Scientist: A lone phenylalanine stands out among the strand residues at this site on holo-[acyl-carrier-protein] synthase from Enterococcus faecalis. The binder is a helical minibinder of 66 residues.

The target sequence is MIKGIGIDAVELSRIKPIVEKQGSFIQRVLTPNELTLFEKLSTKRQIEFLAGRFACKEAFSKAWGTGIGKVGLQDIEVLTEKTGAPYVANSPHNGKVFVSITHTETMAIAQIVLESE

The starting binder is DDDDEDEEEILAVIEFIDRIQTLLKRGNFDEALKILRAQLRQTDNPIVKKMLRNLIRIVERLRKEQ

Modelled complex:
């Protein structure tokens, strides 16, 4: 069964200045493990990474419940497999979480599907 | 111009998927797949195609696991 679905898109142009100025938003969105991955990337890839993770966490919040802002950005952790594929390592959902993150020249787009326990 | 059309089409697909979410939550996977596949045939946008194909693949997997 499906508990919920969420899709969100984040403009890279909104993220670029945050990364270039090393703003506090980075640490508000990324968990310590995600930050470790982020810090090893070039600036261009950092912009894509942060935009993708933020879009993913927004998409998760949509999938989790209507009108509920109870899921914090730090409560969702999205890491990378050796293949480069994203996966949700930690979340408040006790069932399977399907994640997809796609980038265009201007956007990061994330899809989340929550399978019921 | 091209960016504007892509963004509008991406946003439209997001709204479309939200609309079929009720079918998916009720377990009406066959009907949802029929609708998703019809939409996939109607778009030429490769980003939208990727979004739809990914969702179709997930729904097909979950249907098989029932």
């Amino acid at each position: 069964m499906i508990k919920g679905i969420g899709i969100d898109a984040v403009e890279l142009s909104r993220i670029k200045p945050i990364v270039e100025k090393q703003g506090s938003f980075i640490q508000r969105v990324l968990t310590p493990n995600e930050l470790t991955l982020f810090e090893k990337l070039s600036t261009k890839r950092q912009i894509e990474f942060l935009a993708g993770r933020f879009a993913c966490k927004e998409a998760f919040s949509k999938a989790w419940g209507t009108g509920i802002g109870k899921v914090g950005l730090q409560d969702i952790e999205v890491l990378t497999e050796k293949t480069g594929a994203p996966y949700v390592a930690n979340s408040p959902h006790n069932g399977k979480v399907f994640v997809s993150i796609t980038h265009t020249e201007t956007m990061a787009i994330a899809q989340i599907v929550l399978e019921s326990e | 111009d091209d960016d504007d059309e892509d963004e509008e089409e991406i946003l439209a697909v997001i709204e479309f998927i939200d609309r079929i979410q009720t079918l998916l939550k009720r377990g009406n996977f066959d009907e949802a797949l029929k609708i998703l596949r019809a939409q996939l045939r109607q778009t030429d946008n490769p980003i939208v195609k990727k979004m739809l194909r990914n969702l179709i693949r997930i729904v097909e997997r979950l249907r098989k696991e029932q």

Colleague: That is the target's Phe98, which the binder's third helix covers, while the first helix lies along the target's Ile5, Ile7 and Ile109. Every structure and effect we discuss is a prediction, with no binding measurement behind it. Each variant is compared with the template, meaning the best design so far.

Scientist: What does Ile17→Phe do? The binder's Ile17, in the first helix, rests against the target's Ile7.

Colleague: It comes out behind in the prediction. The variant has no reliable placement on the target, so I can't describe new contacts. The ring may be too bulky here.

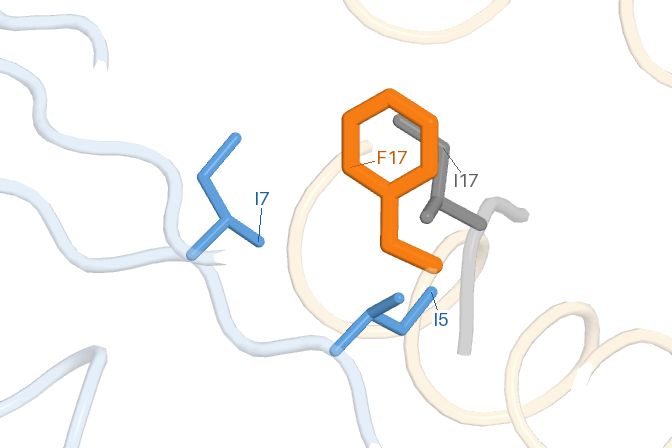
Ile17→Phe near the target's Ile5 and Ile7, with the old side chain gray, the new one orange and target residues blue. Each close-up shows one of several predicted models, with close polar atoms joined by dashes; the text goes by what most predictions agree on, which may be fewer bonds.

Scientist: And Ile17→Leu, at that same contact with Ile7?

Colleague: This is also predicted to impair binding, and the pose is again uncertain. Leucine is the same size as isoleucine, so bulk can't explain both results. The position probably favors isoleucine's shape, which branches next to the backbone.

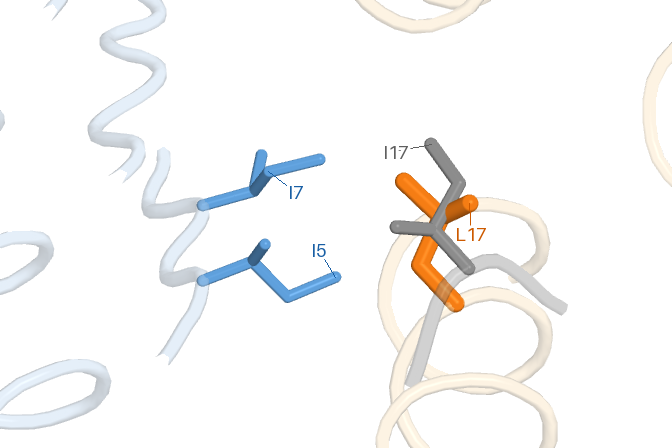
Ile17→Leu beside the target's Ile5 and Ile7.

Scientist: Ile10, earlier in that helix, leans on the target's Ile109. What about Ile10→Ala?

Colleague: It is expected to reduce affinity sharply. No dependable pose emerges. A methyl group presumably leaves bare much of the hydrophobic surface that isoleucine covers.

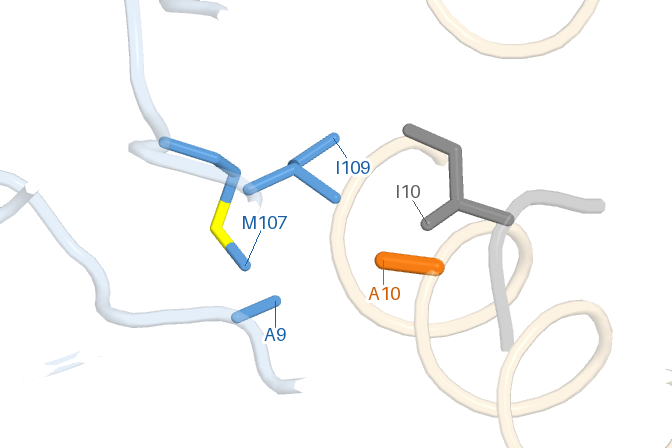
Ile10→Ala with the target's Ala9, Met107 and Ile109.

Scientist: In the third helix, Glu65 sits close to the target's Glu115. How does Glu65→Lys fare?

Colleague: It is predicted to improve binding. Lys65 forms a salt bridge with Glu115, so the likely gain is that attraction replaces repulsion between negative charges. This variant becomes the template.

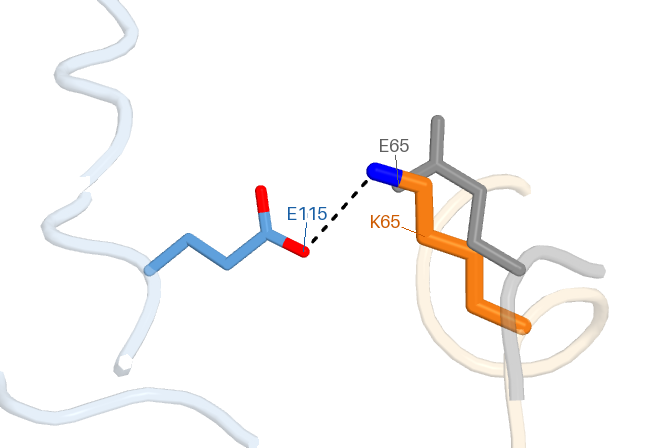
Glu65→Lys next to the target's Glu115.

Scientist: What about Phe29→Tyr, where the second helix meets the target's Ile2?

Colleague: That comes out ahead in the prediction, and the template takes it on. Tyr29 keeps the ring against Ile2 and adds a hydrogen bond to that residue's backbone. The new bond plausibly accounts for the gain, although the binder's Glu7 loses one to the target's Thr106.

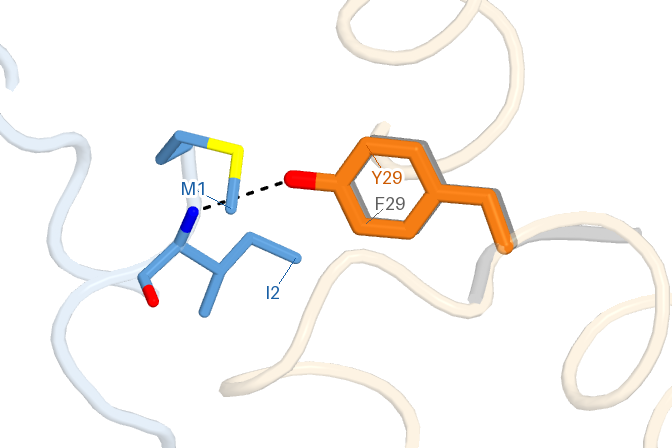
Phe29→Tyr by the target's Met1 and Ile2.

Scientist: Back in the first helix, Ile14 touches the target's Ile7. What happens with Ile14→Pro?

Colleague: It is predicted to impair binding severely, and the binder's position becomes uncertain. Proline lacks the amide hydrogen needed for helical hydrogen bonding, so it probably distorts this helix.

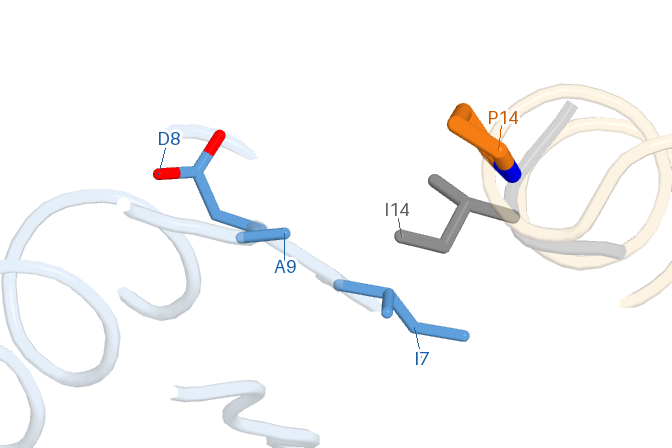
Ile14→Pro, laid onto the earlier design's pose, with the target's Ile7, Asp8 and Ala9.

Scientist: Ile58, in the third helix, lies against the target's Phe98 and Val113. And Ile58→Met?

Colleague: It falls far behind in the prediction, though Met58 touches the same residues. Elsewhere, the binder's Lys65 comes near the target's like-charged Lys96, and the binder's Met51 loses side-chain contact with Gln111. These shifts don't clearly explain so large a drop. Perhaps flexible methionine fits less snugly than isoleucine.

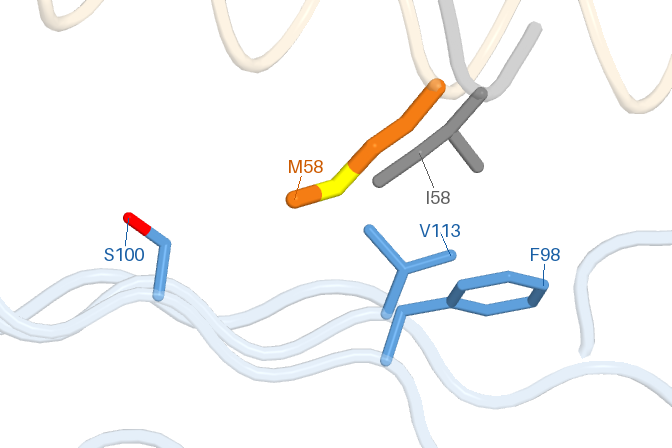
Ile58→Met among the target's Phe98, Ser100 and Val113.

Scientist: Asp3, at the start of the first helix, is near the target's Glu105, another pairing of negative charges. What does Asp3→Ser do?

Colleague: Predicted binding is about the same, so the template keeps Asp3. Serine makes no lasting contact with the target. The repulsion it removes may be weak at this frayable end of the helix.

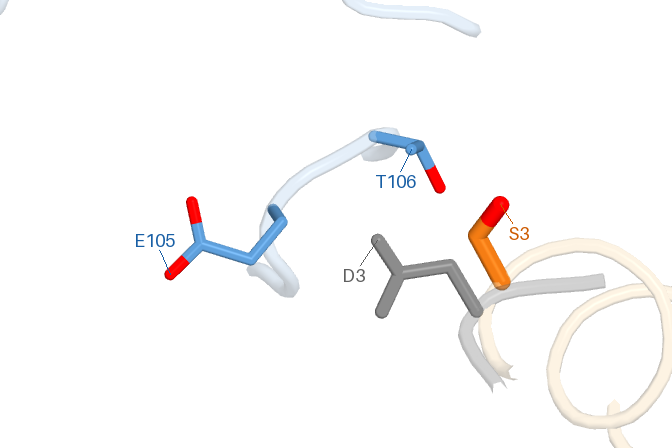
Asp3→Ser near the target's Glu105 and Thr106.

Scientist: And Gly27→Met? That glycine is in a binder loop and only grazes the target's Met1.

Colleague: A large reduction in affinity is expected. Met27 does settle against Met1, so the contacts don't account for it. Glycine allows backbone angles that strain other residues, and the turn between the helices may need that freedom.

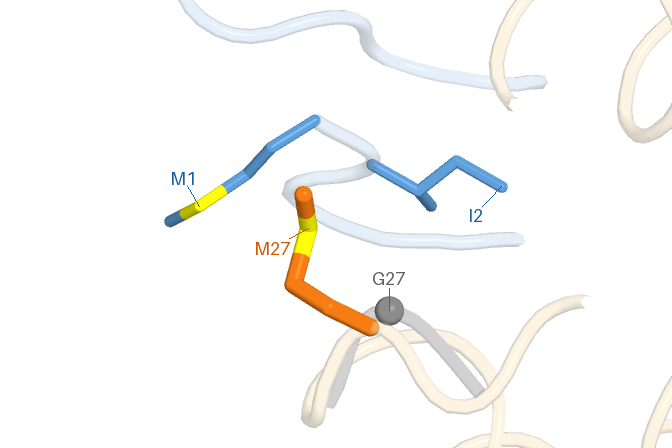
Gly27→Met beside the target's Met1 and Ile2.

Scientist: Returning to Ile14 and its contact with the target's Ile7, how about Ile14→Phe?

Colleague: It comes out behind in the prediction. Phe14 touches both Ile7 and Asp8, and the binder's Met51 gains contact with Ile7, but Tyr29 no longer rests on the target's Ile2. The rigid ring may shift how the binder sits.

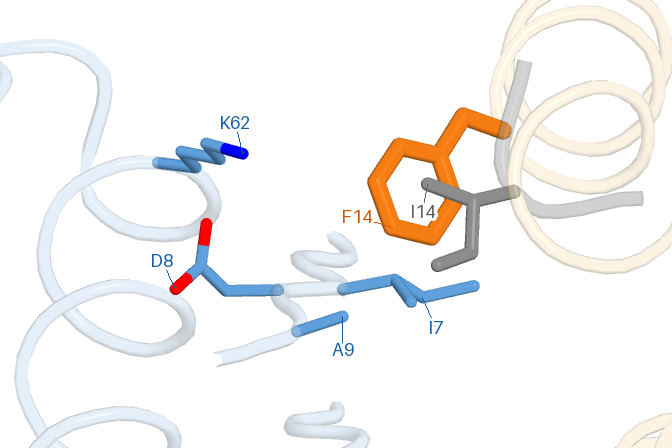
Ile14→Phe with the target's Ile7, Asp8, Ala9 and Lys62.

Scientist: In the template, the third helix's Leu62 contacts the target's Ile2 and Glu115. What does Leu62→Ile give?

Colleague: It is expected to enhance affinity and is carried forward. Ile62 keeps those contacts and also reaches the target's Met1 and Phe98, while the binder's Lys65 lies more closely against Glu115. Moving the branch point seems to fit this largely hydrophobic corner better.

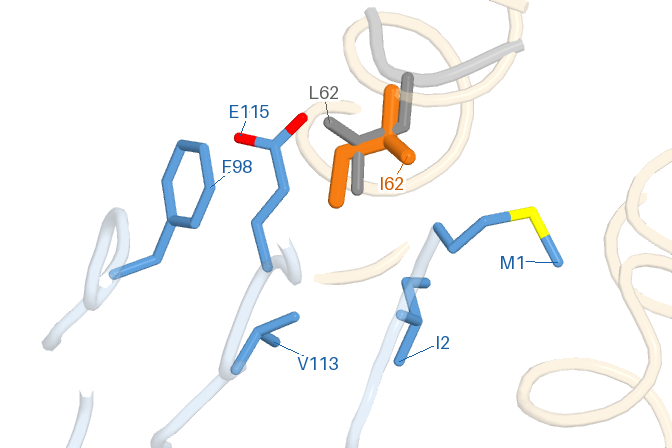
Leu62→Ile amid the target's Met1, Ile2, Phe98, Val113 and Glu115.

Scientist: What about the same exchange in the first helix, Leu24→Ile? Leu24 sits against the target's Ile2 and Ile5.

Colleague: It comes out level in the prediction, and Leu24 stays. Ile24 has the same partners, and the binder's Leu55 gains contact with Ile5. Either shape apparently covers this patch adequately.

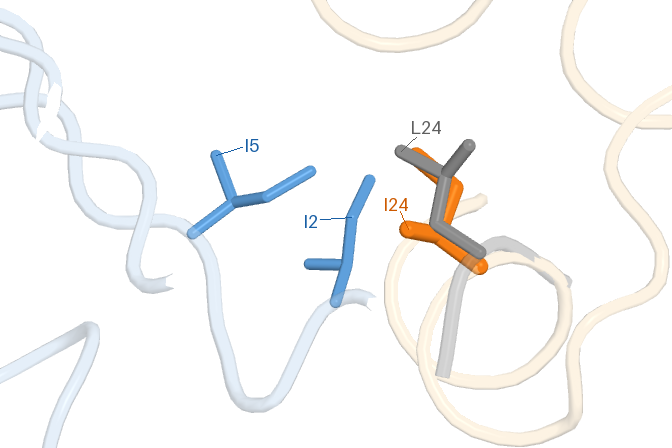
Leu24→Ile against the target's Ile2 and Ile5.

Scientist: And Ile14→Met, again at the contact with the target's Ile7?

Colleague: Affinity is expected to stay much the same, so Ile14 remains. Met14 touches Ile7 and Asp8, as phenylalanine does, so reaching Asp8 doesn't seem to decide the outcome. Methionine may be tolerated because it suits a helix and can bend where a ring cannot.

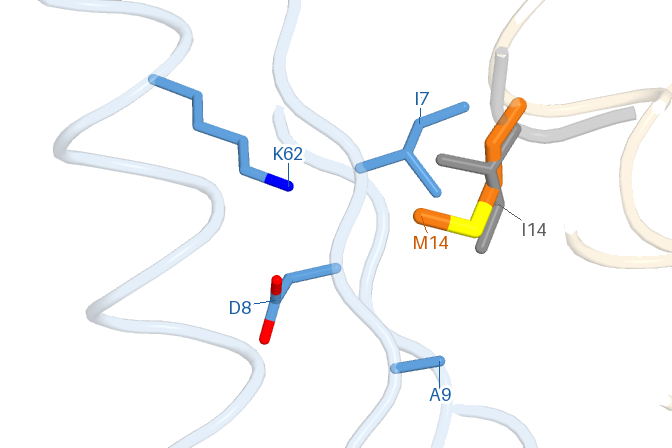
Ile14→Met with the target's Ile7, Asp8, Ala9 and Lys62.

Scientist: Lys50, in the third helix, only brushes the target's Thr102 in this template. What does Lys50→Phe do?

Colleague: It makes no real difference to predicted binding and isn't kept. The ring lies on the target's Ser100 and Thr102, and the binder's Asn54 gains a hydrogen bond to Ser100, while Met51 loses side-chain contact with Gln111. Such small polar residues probably offer a ring little hydrophobic reward.

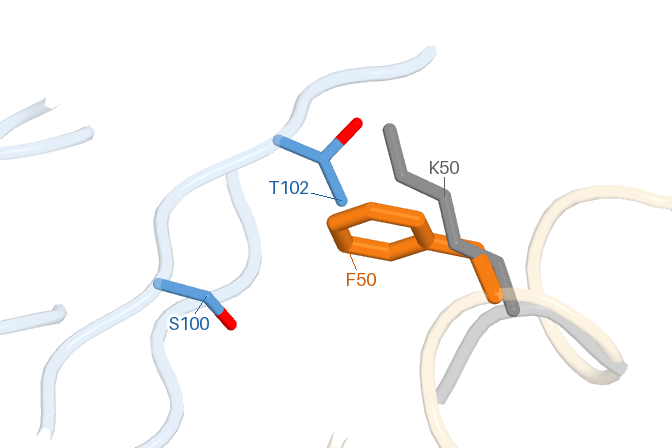
Lys50→Phe over the target's Ser100 and Thr102.

Scientist: Ile62 now touches the target's Met1, Ile2, Phe98 and Glu115. How does Ile62→Arg compare?

Colleague: It is predicted to impair binding greatly. Arg62 makes a salt bridge with Glu115 and still touches Met1, but gives up Ile2 and Phe98. Among other shifts, the binder's Tyr29 loses its nonpolar contact with Ile2, and Lys65 its close fit against Glu115. The charge pair likely can't repay the lost hydrophobic contact, especially with Lys65 already supplying a positive charge.

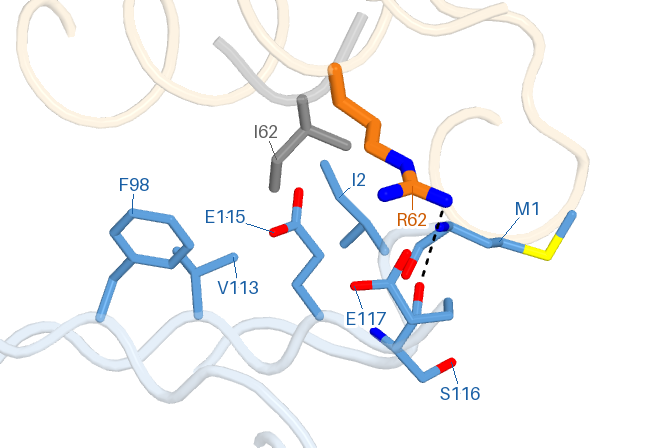
Ile62→Arg among the target's Met1, Ile2, Phe98, Val113 and Glu115.

Scientist: Gln21, in the first helix, lies on the target's Ile5 and hydrogen-bonds to its backbone. What about Gln21→Ala?

Colleague: It comes out ahead in the prediction and joins the template. Ala21 hardly reaches Ile5, but the binder's Asp18 forms a salt bridge with the target's Lys62, and Met51 trades side-chain contact with Gln111 for Ile7. The binder's Asp3 also nears Glu105. A small, helix-favoring residue may let the binder settle in a way that outweighs the lost hydrogen bond.

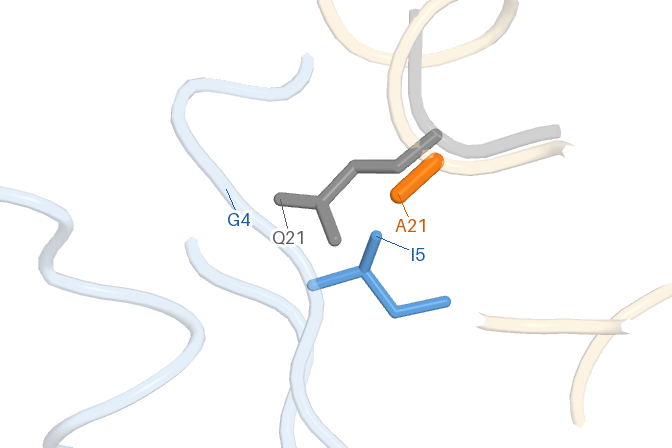
Gln21→Ala beside the target's Gly4 and Ile5.

Scientist: And Leu55→Ala? That third-helix leucine makes only light contact with the target's Ile5, Gln111 and Val113.

Colleague: It is expected to reduce affinity substantially. Ala55 retains just a faint touch on Gln111. The binder's Met51 loses Ile7, although Ile14 gains contact with Asp8 and Asn54 with Gln111. Leucine may fill space between the binder's helices and the target, supporting its neighbors more than its own contacts suggest.

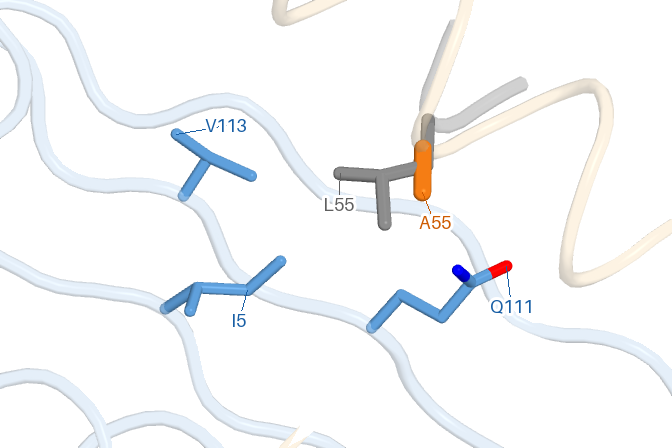
Leu55→Ala near the target's Ile5, Gln111 and Val113.

Scientist: Lys25, in the first helix, lies along the target's Lys3 and Gly4. What does Lys25→Leu do?

Colleague: The prediction puts it about even with the template, which keeps Lys25. Leu25 touches Ile2 and Lys3, while the binder's Asp18 loses its salt bridge and Met51 its contact with Ile7. The gains and losses may roughly cancel.

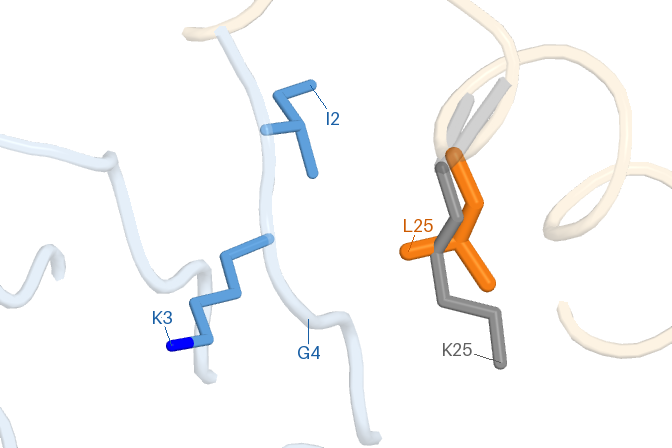
Lys25→Leu by the target's Ile2, Lys3 and Gly4.

Scientist: Which design is best overall?

Colleague: The one carrying Gln21→Ala/Phe29→Tyr/Leu62→Ile/Glu65→Lys. It comes out far ahead of the starting binder in the prediction, and its modelled interface is confident.

Its sequence is DDDDEDEEEILAVIEFIDRIATLLKRGNYDEALKILRAQLRQTDNPIVKKMLRNLIRIVERIRKKQ

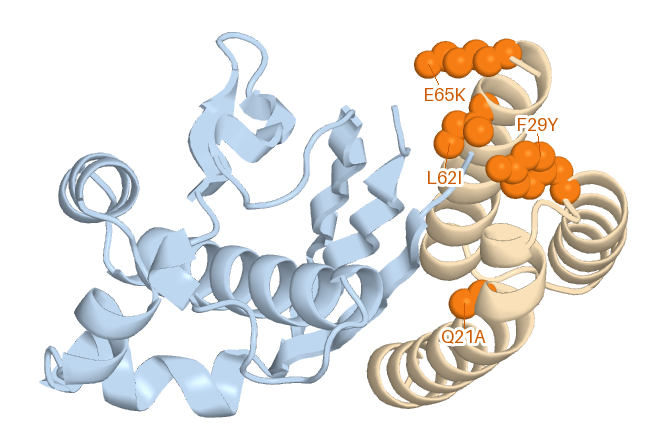
The whole final complex, with the target pale blue, the binder pale orange and side chains that differ from the start as orange spheres.

Scientist: So what does this target want from a binder?

Colleague: The predictions favor closely fitted aliphatic side chains over its hydrophobic strand residues. That means isoleucine at binder position 10 against Ile109, at 17 against Ile7, at 58 against Phe98 and Val113, and at 62 against Ile2 and Phe98, with Leu55 in support. Position 14 accepts isoleucine or methionine, and 24 leucine or isoleucine.

Around that core, they favor a lysine at binder position 65 facing Glu115, a tyrosine at 29 bonding to the backbone of Ile2, a small alanine at 21 and glycine in the loop at 27. Positions 3, 25 and 50 appear more forgiving.

They argue against shrinking the binder's Ile10 or Leu55 to alanine, putting proline in the first helix, placing a phenylalanine ring at 14 or 17, or trading the hydrophobic contact at 62 for a charge. Even leucine at 17 or methionine at 58 is predicted to impair binding, so shape appears to matter here as well as hydrophobicity.